The target was ribonuclease P/MRP protein subunit POP5 from Puccinia.

Target sequence: MVRFKARTYMNRYLLVQLIYGPRESSTGGCPAGGSGKVVNEKSLIDLIRQSIQINFGDLGAGEAGADLNLKYYSPVTSTLILRCKRDQVNRVRASLLFINQINSQTPVIFNVIHLSGTIRKTQSFLIEFDRQSILSFNNDNQNQTQTAEQSKAHFDKILDLEP

Starting minibinder sequence: GITAKELEEVIKKLIKKYKEKVKEEEEVEIDVEEVEEALLEHFKNRYPDPDKLISDSILYRIAEILALFFSGGNEKLLKEVLKDLEKLLKEQ

Predicted starting complex, target first:
């Protein structure tokens, strides 16, 4: 009797808030650091994979990095969503903890604010997190209808994320 | 809250669905996101906020039950893992 193979995909989604420290620059005043490097999805995933490699070696980079995926990044709110295998989550979290600067000069903390087993739960948390941030920033009574429309477009982008 | 009998209903639906896939392919992939969707769809009219009732632990356990079933499990094994599911629900 032929038996069938069964596989499970058990992922973890990390919602990460980037918290930037004060930038000390004695020569430039350039907000972007002046090196021509920008913080984007590619530079972020490369930085994270490099941290895994440095801290856990070739084996750790292979195991944790193979299924590591950056699902979302918002430079406006400084938030990102990482997907990794369930059994690699602690290695990834530790690697995020060890990152202390971006672009060689800008202090940063990769603050994991939520962990979930599905993209849906992560989306729900991020939407509520961003709603509270947007409300506290635009707390005035004026233009609440326009704010709601801007927020809807922002949240629709989050809701369209795929696993 | 959600009962083990209710979860069994969804598990049986998912087993039926994956059995159709197995007829066309020799390998089954159990997707936790698909399990979540089936649970939310099943409970949407029974509970006002079913998302809060369906923990990651429940999702992972159901995915494990399905994987065990298709890797050579039988009715007796399924009954045993459903008892473990009842215990998990009581701990919530």
């Amino acid at each position: 009797m032929v038996r069938f193979k069964a596989r499970t995909y058990m992922n973890r989604y990390l919602l990460v808030q980037l918290i930037y420290g004060p930038r000390e620059s004695s020569t430039g005043g350039c907000p972007a650091g002046g090196s021509g490097k920008v913080v984007n999805e590619k530079s972020l995933i490369d930085l994270i994979r490099q941290s895994i490699q440095i801290n856990f070696g070739d084996l750790g980079a292979g195991e944790a990095g193979a299924d590591l995926n950056l699902k979302y990044y918002s430079p406006v709110t400084s938030t990102l969503i990482l997907r990794c295998k369930r059994d690699q989550v602690n290695r990834v979290r530790a690697s995020l903890l060890f990152i202390n600067q971006i672009n060689s000069q800008t202090p940063v903390i990769f603050n994991v604010i939520h962990l979930s087993g599905t993209i849906r739960k992560t989306q729900s948390f991020l939407i509520e997190f961003d709603r509270q941030s947007i409300l506290s920033f635009n707390n005035d009574n004026q233009n609440q209808t326009q704010t709601a429309e801007q927020s809807k477009a922002h949240f629709d982008k989050i809701l369209d994320l795929e696993p | 809250g959600i009962t083990a009998k209710e979860l069994e209903e969804v598990i049986k639906k998912l087993i039926k669905k994956y059995k159709e896939k197995v007829k066309e392919e020799e390998e089954v992939e159990i997707d936790v996101e698909e399990v979540e969707e089936a649970l939310l769809e099943h409970f949407k009219n029974r509970y006002p906020d079913p998302d809060k009732l369906i923990s990651d632990s429940i999702l992972y356990r159901i995915a494990e039950i399905l994987a065990l079933f298709f890797s050579g499990g039988n009715e007796k094994l399924l009954k045993e893992v459903l008892k473990d599911l009842e215990k998990l629900l009581k701990e919530q």

All structures and mutation effects were inferred from computational predictions, not measured.

The first mutant, E26M/I30F/F70I, was predicted to destabilize the complex. In the starting design, binder loop residues E26 and I30 made backbone hydrogen bonds along target K5, R7 and Y9, and I30 rested against target R7 and T8. F70, in binder helix 3, only grazed target F4 and A6. The mutant could not be placed reliably, so no single mutation could be blamed. The starting design remained the current lead.

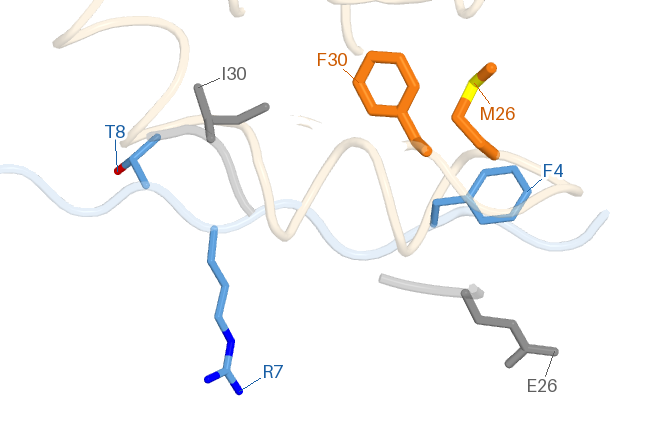
I30F and E26M overlaid on the earlier pose near target F4, R7 and T8, with old side chains gray, new ones orange and target residues blue. Here and below, any dashes link polar atoms that lie close in one sampled model; the description keeps to bonds found in a majority of the models.

S71W, in helix 3, left predicted affinity about the same. The serine had lightly touched target F4 and A6, and the much larger tryptophan only brushed target R3 and F4. Elsewhere, binder D56 gained contact with target S116, while binder E27 lost its salt bridge to target R7. The mutation was not kept.

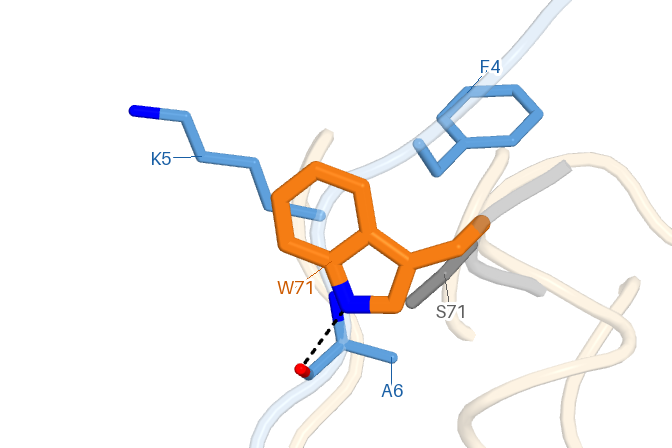
S71W beside target F4, K5 and A6.

V28D/I30W/D56Y was expected to reduce affinity sharply and was dropped. Binder V28 and I30 had paired with the target backbone between K5 and Y9. D56, in helix 3, had formed salt bridges with target R12 and K121 and a hydrogen bond to the backbone of target G117. No dependable pose emerged, but both the altered loop and the loss of an acid between basic residues were plausible costs.

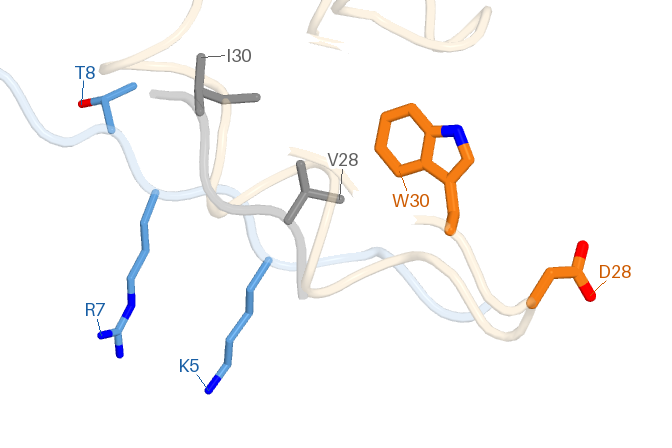
V28D and I30W overlaid on the earlier pose, with target K5, R7 and T8.

With I30F/V32P, the prediction was a less stable complex, and the current lead stood. Binder I30 had lain against target R7 and T8, and V32, in helix 2, against target M10. A rigid aromatic ring may have fitted the loop poorly, or proline may have constrained the neighboring backbone. The modelled arrangement was too uncertain to tell.

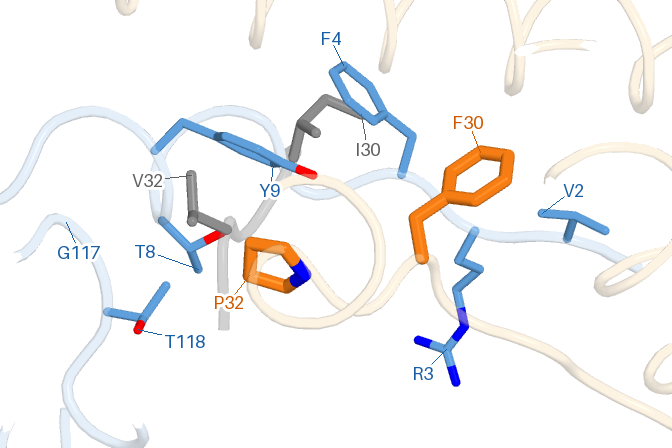
V32P and I30F with target residues including F4, T8, Y9 and T118.

I30E alone was predicted to destabilize the complex strongly and was discarded. Its binding mode was unresolved. Glutamate can make the same backbone hydrogen bonds as isoleucine, so the result pointed to the side chain. Even next to the positive charge of target R7, a branched hydrophobic residue seemed to be preferred, perhaps because it held the loop in position for backbone pairing.

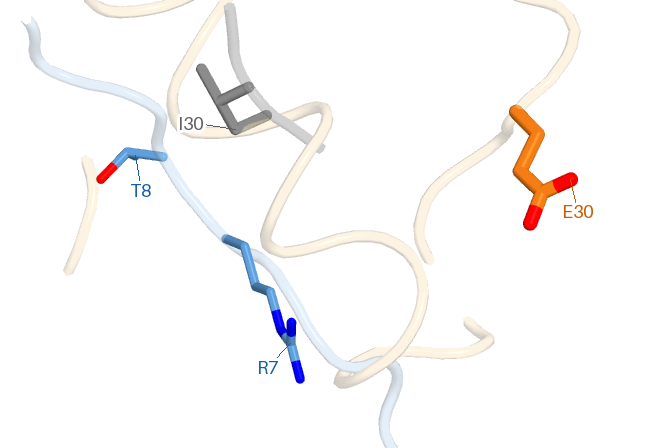
I30E overlaid on the earlier pose, with target R7 and T8.

Expected affinity fell with E64M, in helix 3, which was not retained. The glutamate had leaned on target M10 and formed a salt bridge with target R86. Methionine could in principle preserve the nonpolar contact but not the charge pairing. That was the likely cost, although there was no trustworthy structure to confirm it.

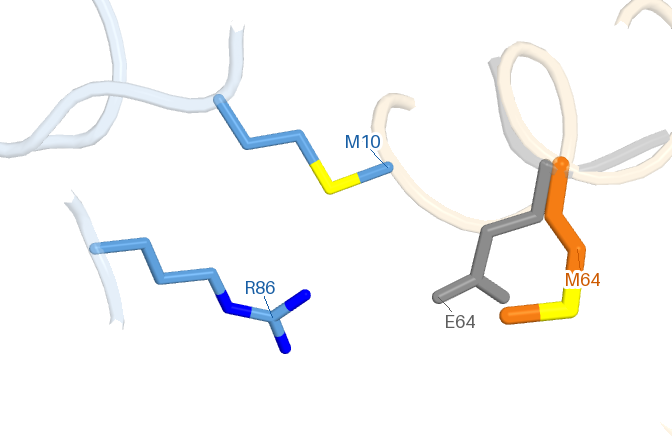
E64M overlaid on the earlier pose, with target M10 and R86.

For E25V/E36A/D56R, the model predicted a large destabilization, leaving the current lead unchanged. Binder loop residue E25 had made no steady contact, whereas E36, in helix 2, had engaged target T118 and R120. D56R put a positive charge where aspartate had paired with target R12 and K121. Repulsion was a reasonable suspicion, but the new contacts were undetermined and the mutations came together.

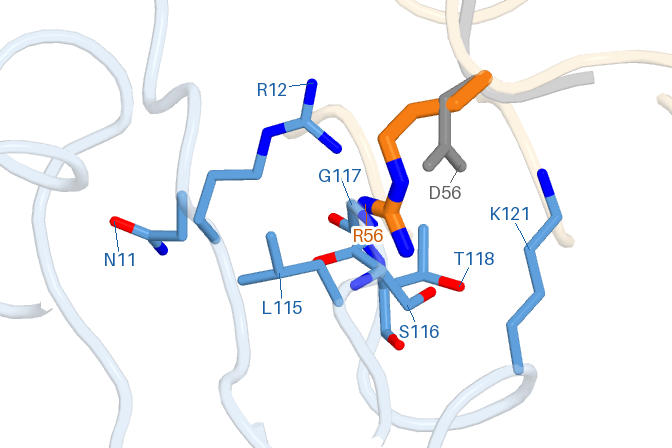
D56R overlaid on the earlier pose, with target residues including R12, S116, G117 and K121.

V28D/D56L/A63K was expected to reduce affinity and was set aside. Leucine could not reproduce the polar bonds of binder D56 with target R12, G117 and K121. The other mutations added charge at the backbone-paired V28 and at A63, a helix 3 position just within reach of target T8 and M10. Without a well-defined pose, their shares of the loss stayed unknown.

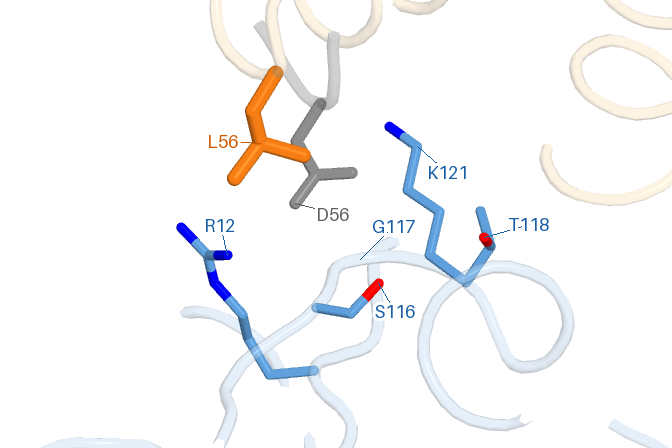
D56L overlaid on the earlier pose, with target R12, S116, G117, T118 and K121.

On its own, E36A was predicted to destabilize the complex and was not kept. Glutamate had hydrogen-bonded to target T118 and lain along both it and R120. The mutant's placement was uncertain, but alanine was presumably too short for the packing and had no polar side chain for the bond. The loss was smaller than with E25V/E36A/D56R, suggesting that at least one of the other mutations there had added harm.

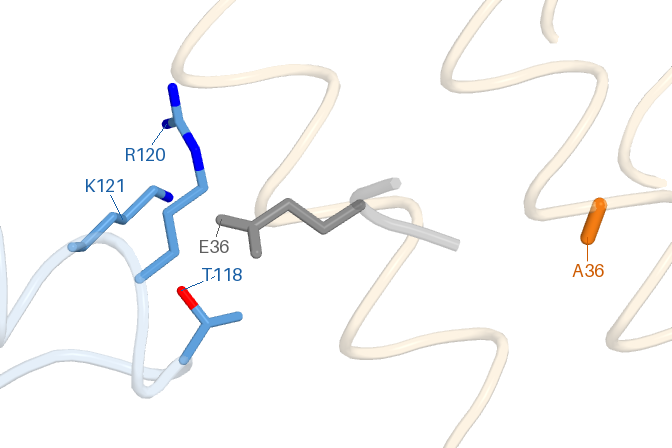
E36A overlaid on the earlier pose, with target T118, R120 and K121.

S71V was predicted to stabilize the complex, and this mutant became the current lead. The valine itself only skimmed target R3, F4 and A6. However, binder F70 gained a backbone hydrogen bond with target F4, binder F69 met target M1, and binder E27 met target A6, while binder I30 lost its packing against target T8. The benefit may thus have been indirect, through better seating of the target's N-terminal segment.

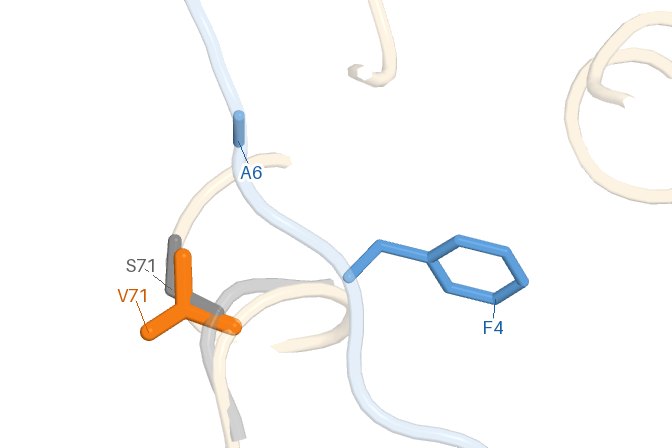
S71V beside target F4 and A6.

Adding F69W/F70E greatly reduced expected affinity, and neither mutation was carried forward. These helix 3 phenylalanines had rested on target M1 and F4, respectively. No reliable complex was obtained. A carboxylate would probably be a poor neighbor for the ring of target F4, although the bulkier tryptophan could also have contributed.

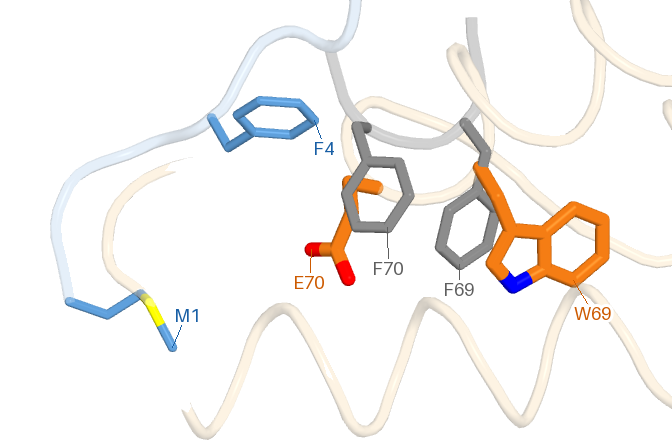
F70E and F69W beside target M1 and F4.

E33N/Y60E was expected to enhance affinity and joined S71V in the current lead. In helix 2, N33 kept the glutamate's contacts with target T118 and P163 and its hydrogen bond to the backbone of target I119, but lacked the bond to target Y13 in this model. In helix 3, E60 still touched target M10 and traded the tyrosine's hydrogen bond to the target N11 backbone for salt bridges with target R12 and R86. Binder V28 and I30 gained packing against target A6 and T8, while binder D31 and V32 lost contacts around target Y9 and M10. The new charge pairing offered a plausible explanation, but neither mutation was tested alone.

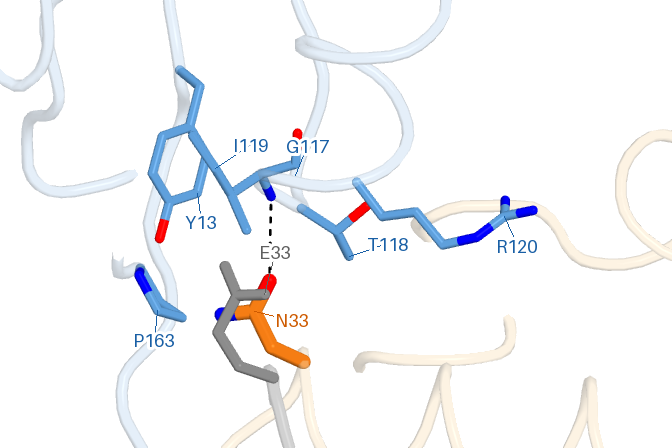
E33N among target Y13, G117, T118, I119, R120 and P163.

A large predicted destabilization followed E26K/E29D/E36R, so the current lead was retained. In the binder loop, E26 had by now only faint contact with target F4 and K5, and E29 lay against target Y9. E36 had still engaged target T118 and R120. The mutant had no clear binding mode, but both charge reversals fell near basic target residues and may have caused repulsion. The shorter D29 might also have reached target Y9 less well.

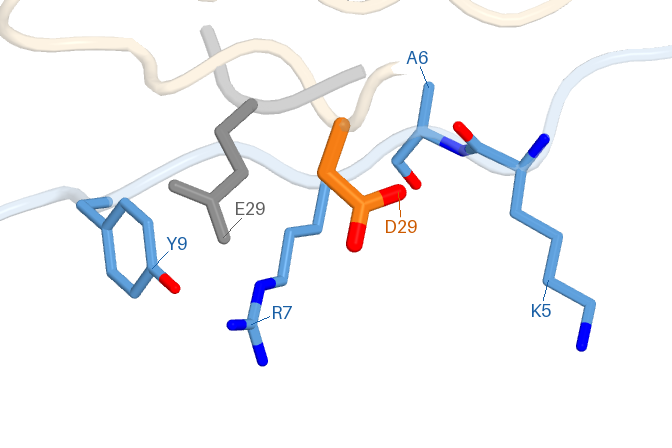
E29D overlaid on the earlier pose, with target K5, A6, R7 and Y9.

E36Q/A67V/F70L was predicted to stabilize the complex, and all three mutations entered the current lead. Q36 preserved the glutamate's hydrogen bond to target T118 and its packing against T118 and R120. In helix 3, V67 sat against target A6, R7 and T8, where alanine had hardly reached, and L70 contacted target A6 in place of F4. Binder E37 gained a salt bridge to target R120 as binder D51 lost one. The backbones of binder I30 and D51 gained hydrogen bonds to target T8 and K121, although binder V28 and I30 gave up some packing. A closer fit of helix 3 may have helped, but no mutation was isolated.

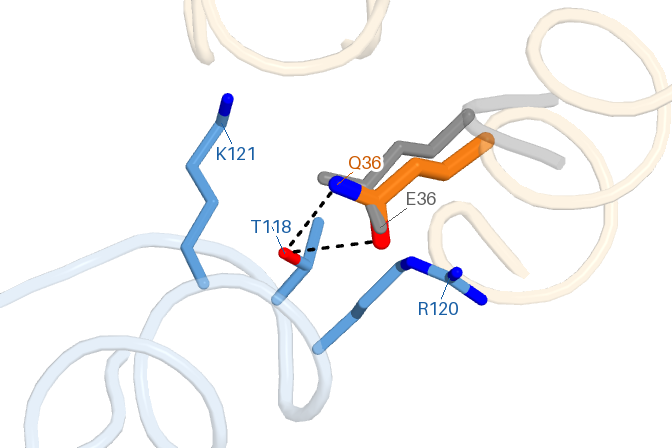
E36Q beside target T118, R120 and K121.

V28F/Q36E/V71S made no appreciable difference to predicted stability and was not adopted. F28 kept the backbone bonds to target K5 and R7, and S71, like the valine, made only glancing contact. Binder E36 and D56 gained salt bridges to target K121, binder D51 switched from target K121 to R120, and binder E37 lost its bridge to R120. These exchanges may have balanced out. The earlier advantage of V71 was either masked or no longer needed in this background.

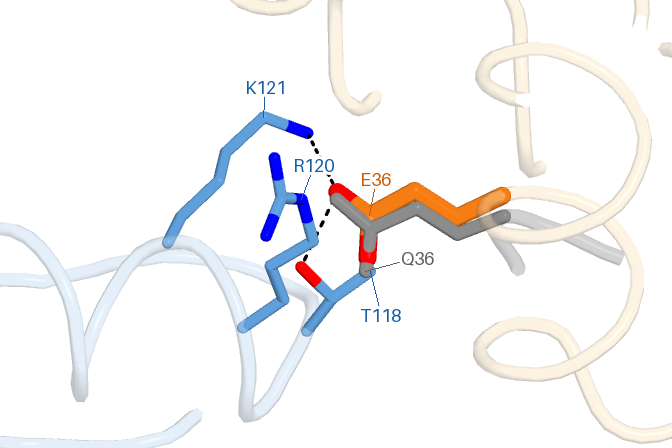
Q36E beside target T118, R120 and K121.

The best design overall carried E33N/E36Q/Y60E/A67V/F70L/S71V. It was predicted to form a far more stable complex than the starting design, with a confidently modelled interface.

Final sequence: GITAKELEEVIKKLIKKYKEKVKEEEEVEIDVNEVQEALLEHFKNRYPDPDKLISDSILERIAEILVLFLVGGNEKLLKEVLKDLEKLLKEQ

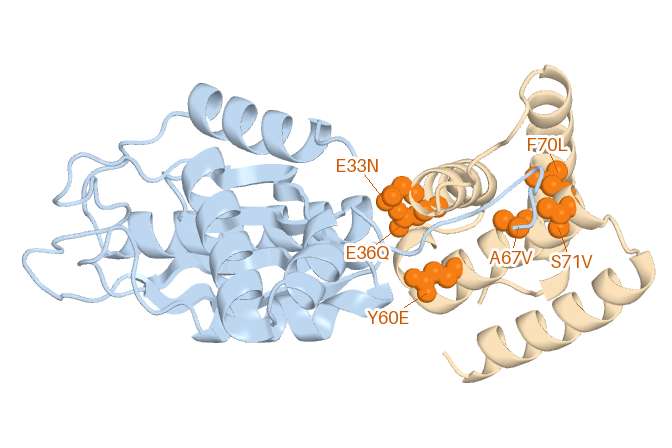
The whole final complex, with the target pale blue, the binder pale orange and side chains that differ from the start as orange spheres.

Overall, the predictions favored a binder that held the target's N-terminal loop through backbone pairing at binder positions 28 and 30. Isoleucine was preferred at 30: glutamate was strongly disfavored, and aromatic residues appeared only in combinations that lost ground. Medium-sized aliphatic residues on helix 3 suited the same target segment, with V67 and L70 against target A6 to T8. V71 helped when introduced, despite little direct contact.

Around the target's basic residues, the predictions favored acidic or neutral polar side chains. Binder E60 paired with target R12 and R86, while E64 lay against target M10 and was preferred over methionine. Binder E37 and D51 paired with target R120 and K121, and N33 and D56 hydrogen-bonded to the target backbone at I119 and G117. Position 36 appeared to need length and a hydrogen bond to target T118, which glutamate or glutamine supplied and alanine did not. On the weaker evidence of combined mutations, the changes to avoid were positive charges at binder positions 26, 36, 56 and 63, nonpolar or aromatic replacements for D56, acids at 28 or 70, and proline at 32.